The starting design is an 88-residue minibinder that lays a sheet of strands against a helix and nearby loops of its target, a lipid/polyisoprenoid-binding YceI-like domain-containing protein from Xanthomonadaceae. All structures and changes in binding here are computed, not measured.

Target sequence: MLAPAGFWLSALAAAPALADDDRALVLDTTRSDIGFHLRTRWGQQLDGRFDDWRGEIAVLPDGRHQVRLTLPTGGVEIVGSRSYTRITRGAGFFDVERHPEVRFVSDPYPPELVRDGGELTGVLSIRGIAQRETFRIAPAACARPAVDCDVVGQGDVRRSRYAMDRWGYALSDQVRFTLRIRAVDRP

Starting binder: EEIFSSDDGDVTVTIDGNDVVIDLGDKEIEFSSDKEVEIINNSDGVVELELYKDGEVVIFVVVDLNEGKVLVFYFDEDDDVLVEVTVN

The two are predicted to dock like this:
Amino acid sequence: MLAPAGFWLSALAAAPALADDDRALVLDTTRSDIGFHLRTRWGQQLDGRFDDWRGEIAVLPDGRHQVRLTLPTGGVEIVGSRSYTRITRGAGFFDVERHPEVRFVSDPYPPELVRDGGELTGVLSIRGIAQRETFRIAPAACARPAVDCDVVGQGDVRRSRYAMDRWGYALSDQVRFTLRIRAVDRP
Amino acid sequence: EEIFSSDDGDVTVTIDGNDVVIDLGDKEIEFSSDKEVEIINNSDGVVELELYKDGEVVIFVVVDLNEGKVLVFYFDEDDDVLVEVTVN
Repeated sequence: MLAPAGFWLSALAAAPALADDDRALVLDTTRSDIGFHLRTRWGQQLDGRFDDWRGEIAVLPDGRHQVRLTLPTGGVEIVGSRSYTRITRGAGFFDVERHPEVRFVSDPYPPELVRDGGELTGVLSIRGIAQRETFRIAPAACARPAVDCDVVGQGDVRRSRYAMDRWGYALSDQVRFTLRIRAVDRP
Repeated sequence: EEIFSSDDGDVTVTIDGNDVVIDLGDKEIEFSSDKEVEIINNSDGVVELELYKDGEVVIFVVVDLNEGKVLVFYFDEDDDVLVEVTVN
């Protein structure tokens, strides 16, 4: 009698626990902008934005930070185009009917990252598909980033990694996400 | 009226009220709209048109003369479809 089948080692990307600390920073959506850019096959740049989103930065027990963003897809638009907006909301793209949110949860990171700049890695979830993505954060223009100046970041994401490449002939696979972030001012 | 013609005259786009006719030389593509067809772009060899039913955009047409292609996006409640036609 042979032994039972082998054991599987599941590599879980454990979501870091959110801090229960009053010092969590809430992101200010009125002074912040989250957008994305892609191109048509004929060279037109399409500028996307999320008009409704929320985010916070938790302070973890070890002093590291963790950002969490939630972007409802029902508010996504392509600036100046009803047709491209329909396309990006549709089943071949964000599929807002079945997948109401894009989510990003960073790995824990040292708080000086937003001052010094560098890479911010985390889990991006689109269409219910979770993938690890890395964003580049620009060095801050001031001593208190998010308070006195914008935190600026960007990252290139491939639509094919999220099963949203149905329009691949007409629209680029690469989507550049852009972020300009301020926190709620707490005097 | 004819709103665009390629340099060699082989491809034309004509709007007659609520109707669009795209003449590709060897074939002709025709669309109807419930209201006047909206021209979104007509520059640099690219024509973009929106056609309507019940106040909603239901057809989005891109004529790309630089690539010799016509792209037609059909928007449906349940199934959006892209059709590509190549100009020969």

Binder F60, F73 and F75 cover the target helix between S83 and I87, while binder E48, E50 and Y52 hydrogen-bond to it. Among the target's loop residues, W42 meets binder V46, V62 and L71, and R166, W167 and Y169 face the binder's last two strands and their connecting loop. Every substitution below is in the binder, and the parent is the best design so far.

Q: What does F60→Y, in strand 7, do to binding?

A: It is predicted to impair binding. F60 rests against target S83 and Y84, whereas the tyrosine variant cannot be placed reliably. The added hydroxyl may be hard to accommodate beside the helix.

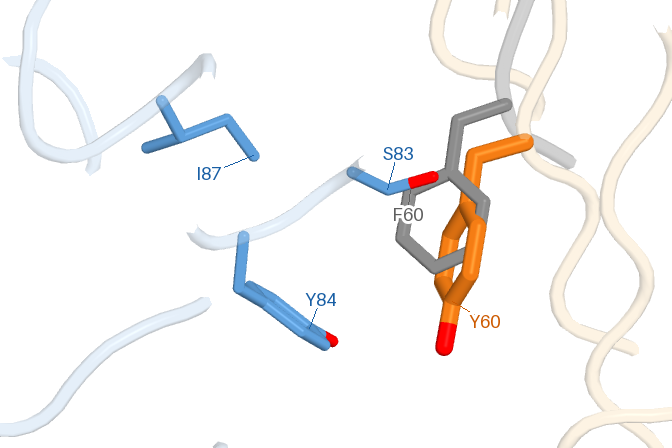
F60→Y near target S83, Y84 and I87, with the old side chain gray, the new one orange and target residues blue. In every panel, a dashed line is a polar contact in that particular model; only those that persist from model to model count as bonds in the text.

Q: How does F60→L fare at the same position?

A: This variant is expected to be a stronger binder and becomes the parent. Leucine keeps the contacts with target S83 and Y84. Binder E50 gains hydrogen bonds to target S81 and the R82 backbone, and binder V57 now meets S83, suggesting that a smaller nonpolar side chain lets the helix settle better.

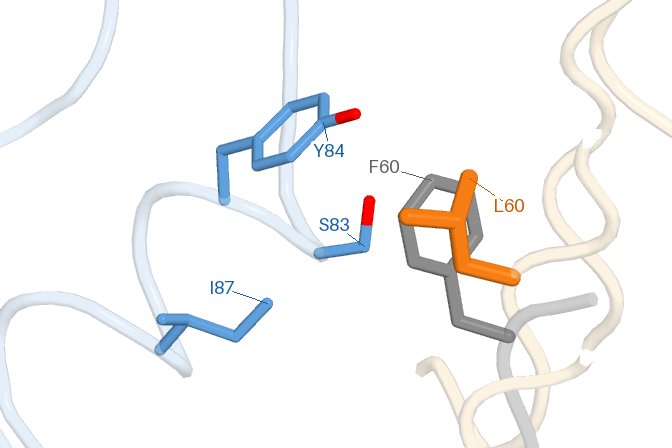
F60→L beside target S83, Y84 and I87.

Q: What if L60→V is combined with F75→Y in strand 8?

A: The pair is predicted to bind far more weakly. In the parent, both positions lie against the target helix, with F75 covering S83, R86 and I87. The variant has no dependable placement. Valine's shorter reach or tyrosine's hydroxyl could be responsible, but their effects cannot be separated.

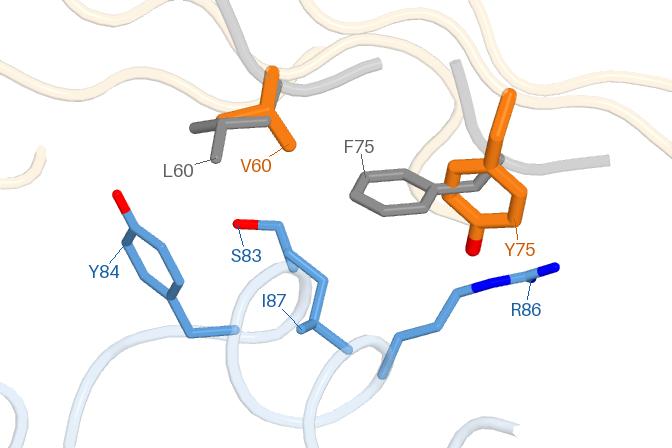
L60→V and F75→Y laid onto the parent's pose, with target S83, Y84, R86 and I87.

Q: What follows from reversing a charge in strand 6 with E48→K?

A: The variant underperforms badly in silico. E48 hydrogen-bonds to target W42 and Y84 and leans on W42; with lysine, the binding geometry is uncertain. Both target side chains can donate hydrogen bonds, and lysine's inability to accept them is a likely cause.

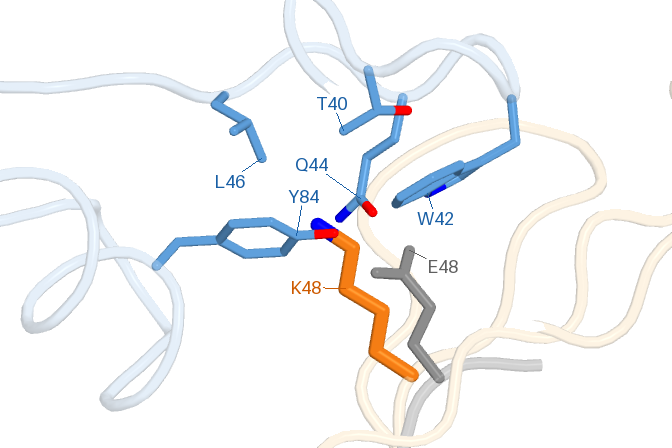
E48→K laid onto the parent's pose, near target W42, Q44 and Y84.

Q: How does F73→T, in strand 8, compare with the parent?

A: It is expected to be a much weaker binder. F73 sits among target W42, I87, W167 and A170, linking the helix to the loops. Small, polar threonine probably cannot fill this hydrophobic space, and no trustworthy arrangement emerges.

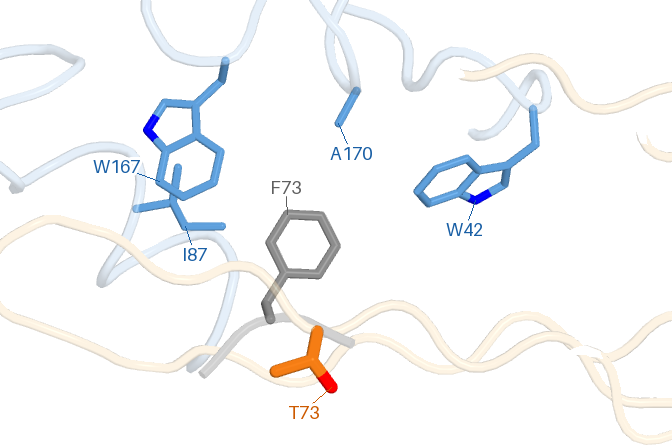
F73→T among target W42, I87, W167 and A170.

Q: What is the effect of L60→P?

A: Binding is predicted to be severely impaired. Leucine lies against target S83 and Y84, while the proline variant finds no clear position. Proline lacks the backbone NH used in strand pairing, so it may distort the sheet.

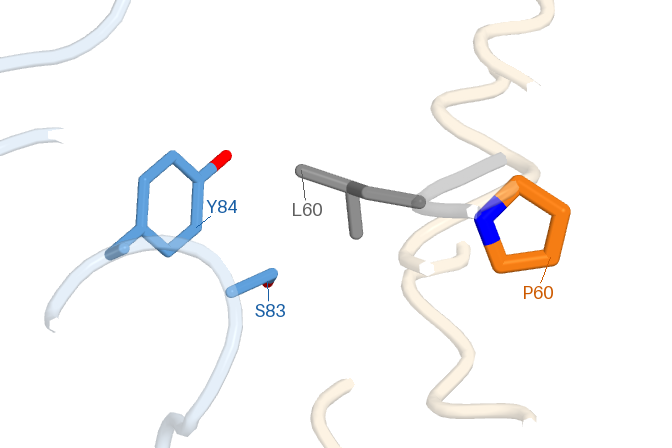
L60→P laid onto the parent's pose, beside target S83 and Y84.

Q: What happens with F75→L?

A: Predicted binding is about the same, and the parent keeps F75. Leucine still covers target S83, R86 and I87. Backbone hydrogen bonds to target R86 form from binder L75 and V57, while binder D76 and D80 lose their bonds to it and binder F73 leaves target I87. These changes appear to balance.

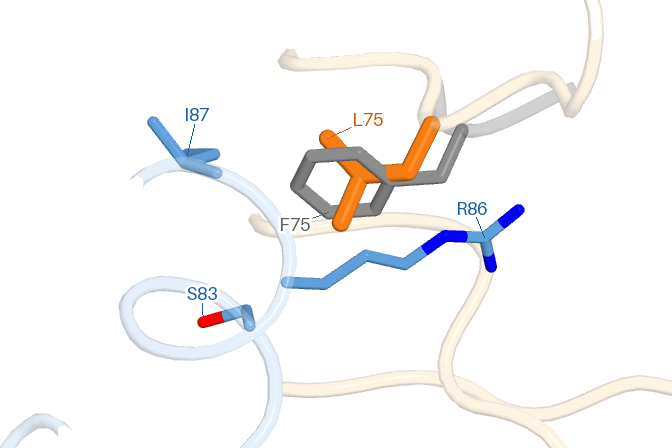
F75→L against target S83, R86 and I87.

Q: How do N41→D in strand 5 and E48→D perform together?

A: They underperform by a wide margin in silico, leaving the complex poorly defined. N41 only grazes target Q44, while E48 bonds to target W42 and Y84. Aspartate may be too short to replace that glutamate, though the new charge at position 41 could also matter.

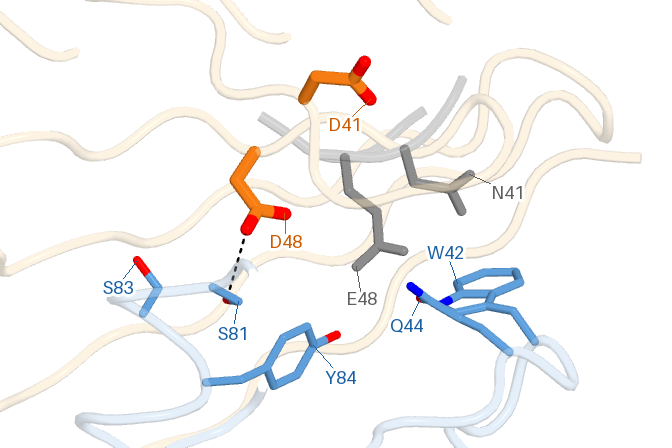
N41→D and E48→D near target W42, Q44 and Y84.

Q: What about N41→L alone?

A: It is predicted to bind much more weakly, and its placement is unreliable. Asparagine's glancing contact with target Q44 does not explain so large a loss.

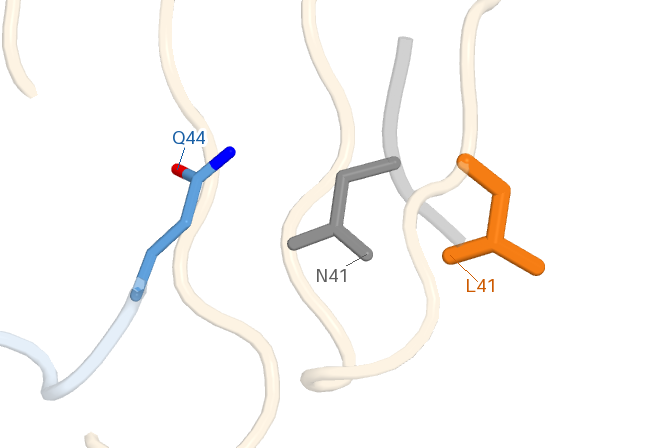
N41→L beside target Q44.

Q: What comes of pairing E48→W with L60→N?

A: The result is expected to be a weaker binder. The binder shifts, and W48 trades glutamate's hydrogen bonds for packing against target W42, Y84, I87, W167 and A170. N60 leaves the helix and only brushes target W167. Binder E38 gains a salt bridge to target R86 and binder I40 meets S83 and I87, but binder E50 loses hydrogen bonds along target S81 to S83. The new contacts apparently fail to repay the losses.

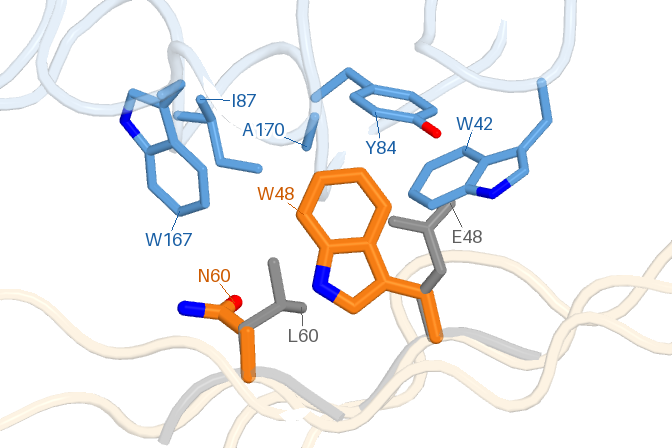
E48→W and L60→N, with the parent laid onto the new pose, among target W42, Y84, I87, W167 and A170.

Q: How does the single substitution E48→F turn out?

A: It is predicted to impair binding greatly, and no convincing fit is found. Phenylalanine cannot reproduce glutamate's hydrogen bonds to target W42 and Y84, which suggests that these aromatic residues favor a polar partner here.

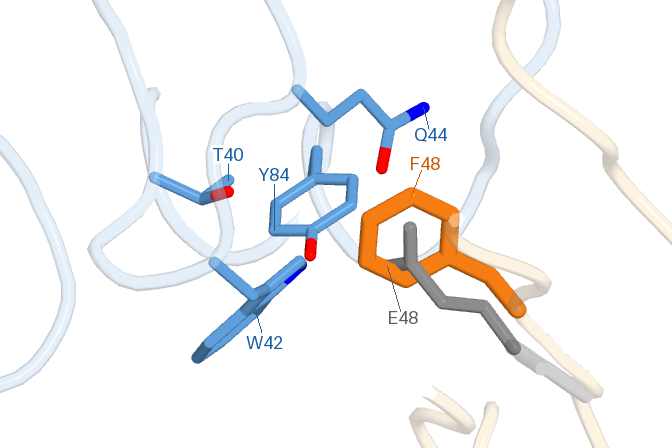
E48→F laid onto the parent's pose, near target W42, Q44 and Y84.

Q: What does D80→L do in the loop after strand 8?

A: This variant is predicted to bind far more weakly. D80 forms a salt bridge with target R86, makes a backbone hydrogen bond to R166 and touches W167. With leucine, the docking is uncertain. Since F75→L loses that salt bridge at little predicted cost, a change in loop shape may contribute.

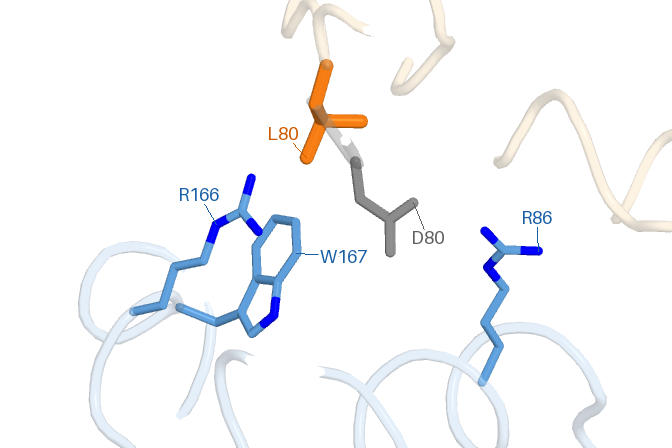
D80→L laid onto the parent's pose, with target R86, R166 and W167.

Q: What results from D64→L in strand 7 together with E84→D in strand 9?

A: The pair is predicted to improve binding, and both are carried forward. D64 hardly reaches target W42, whereas leucine nestles against it. D84 loses glutamate's hydrogen bond and packing with target Y169. Binder V57 gains contacts with target R86, while binder D79 and D80 lose salt bridges and binder F73 leaves W42. Nonpolar cover for W42 is a plausible benefit, but neither substitution is tested alone.

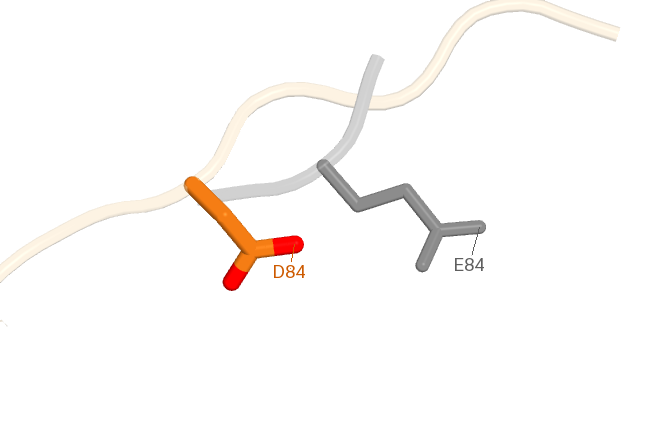
E84→D, with the parent laid onto the new pose and no target residue close enough to draw.

Q: How does V57→Y, in strand 7, affect the design?

A: A much weaker binder is expected. Valine fits against target R82, S83 and R86 and makes a backbone hydrogen bond to R86; tyrosine merely skims R86. Binder I40 and Y52 also lose contact with target Y84 and R82, respectively. The ring is probably too bulky for this spot.

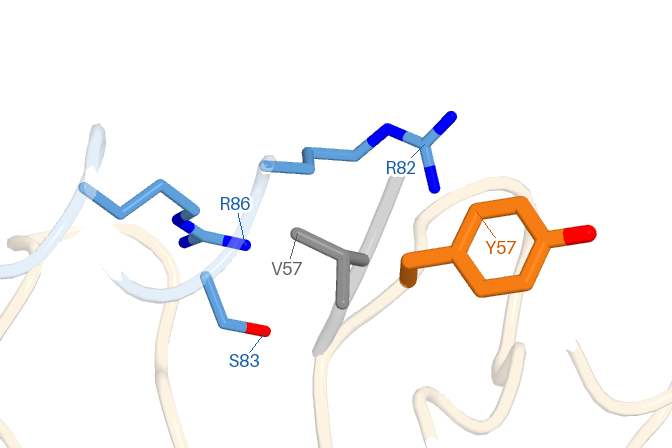
V57→Y beside target R82, S83 and R86.

Q: And L71→Y, in strand 8?

A: It outperforms the parent in silico and takes its place. The parent's leucine contacts only target W42, while tyrosine reaches both W42 and Y169. Spanning two aromatic residues seems to outweigh binder F73's lost contact with target A170.

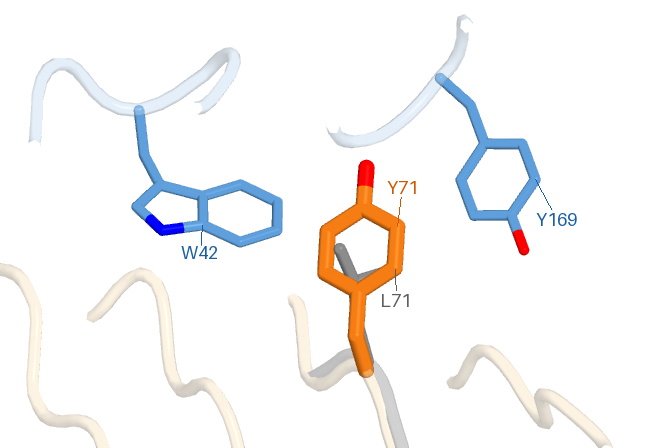
L71→Y with target W42 and Y169.

Q: What happens when the loop substitution G55→Y accompanies Y71→H?

A: The variant is predicted to bind more weakly. G55 lightly touches target R82, but Y55 finds no lasting partner. H71 keeps target W42 and loses Y169. Binder F73 and D84 pick up target A170 and Y169, respectively, while binder E48 loses packing with Y84. Either the smaller ring or the loss of a flexible glycine could be at fault.

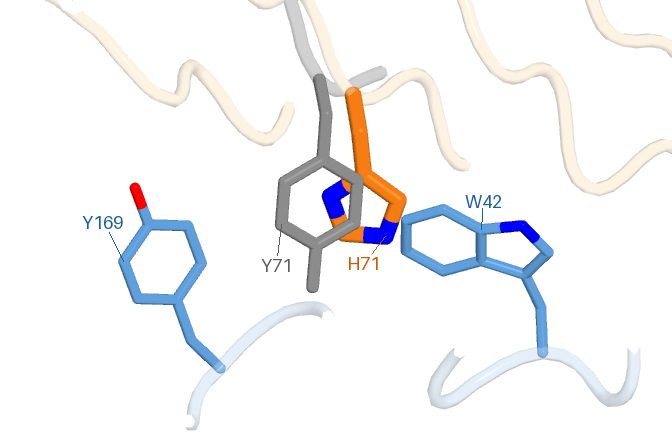
Y71→H with target W42 and Y169.

Q: Where does N41→E leave the design?

A: It underperforms heavily in silico. In this parent, N41 lies against target Q44 and hydrogen-bonds to it, whereas glutamate scarcely meets it. New bonds from binder E38 and Y52 to target R82 do not compensate. A short, neutral amide may suit Q44 best, consistent with the leucine result.

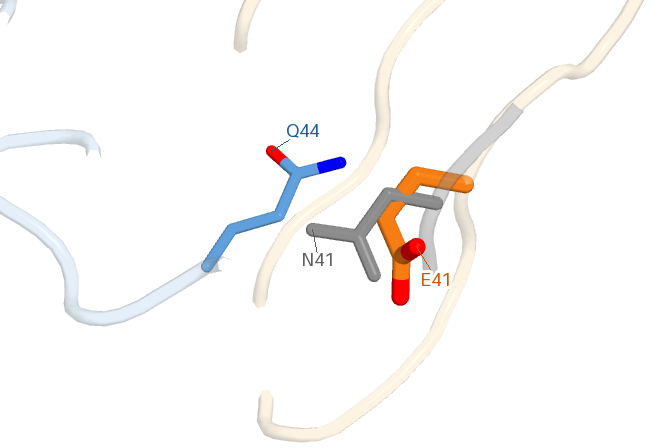
N41→E beside target Q44.

Q: What is the outcome of N41→A with E48→A?

A: Together they are predicted to impair binding sharply. A41 retains only a faint contact with target Q44, and A48 has no steady hold on target W42 or Y84. Lost hydrogen bonds are the likely cause, although each position's share is unknown.

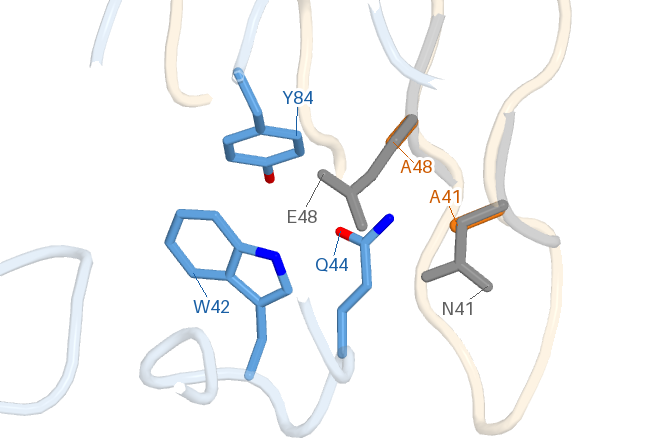
N41→A and E48→A near target W42, Q44 and Y84.

The best design overall carries F60→L, D64→L, L71→Y and E84→D, and is predicted to bind far more tightly than the start, with a confidently modelled interface.

Final binder: EEIFSSDDGDVTVTIDGNDVVIDLGDKEIEFSSDKEVEIINNSDGVVELELYKDGEVVILVVVLLNEGKVYVFYFDEDDDVLVDVTVN

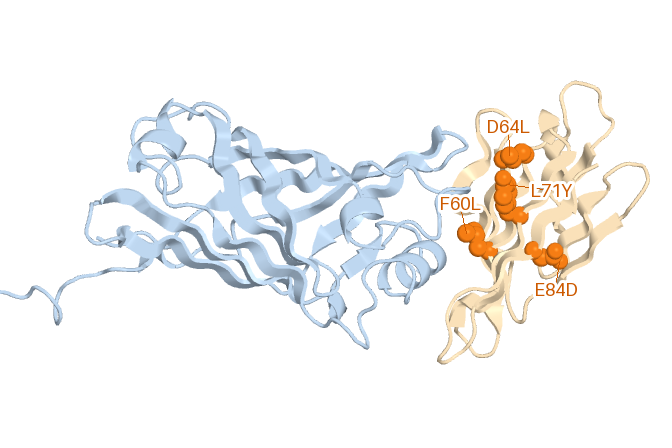
The final complex, with the target pale blue, the binder pale orange and side chains that differ from the start as orange spheres.

Against this target, the predictions favor a sheet of well-sized nonpolar side chains supported by specific hydrogen bonds. Along the target helix, that means compact valine at binder position 57, leucine at 60, and phenylalanine or leucine at 75, with F73 bridging target I87 and W167. Target W42 is covered by binder V46, V62, L64 and Y71, the last also reaching Y169. In the final model, binder V81 and V83 lie against target W167 as well.

The favored polar residues on the binder are N41 for target Q44, E48 for target W42 and Y84, and E50 for target S81 to S83, with aspartate retained at loop position 80. The predictions argue against replacing N41 or E48, and against tyrosine at 57 or 60, proline at 60, a small polar residue at 73 and leucine at 80.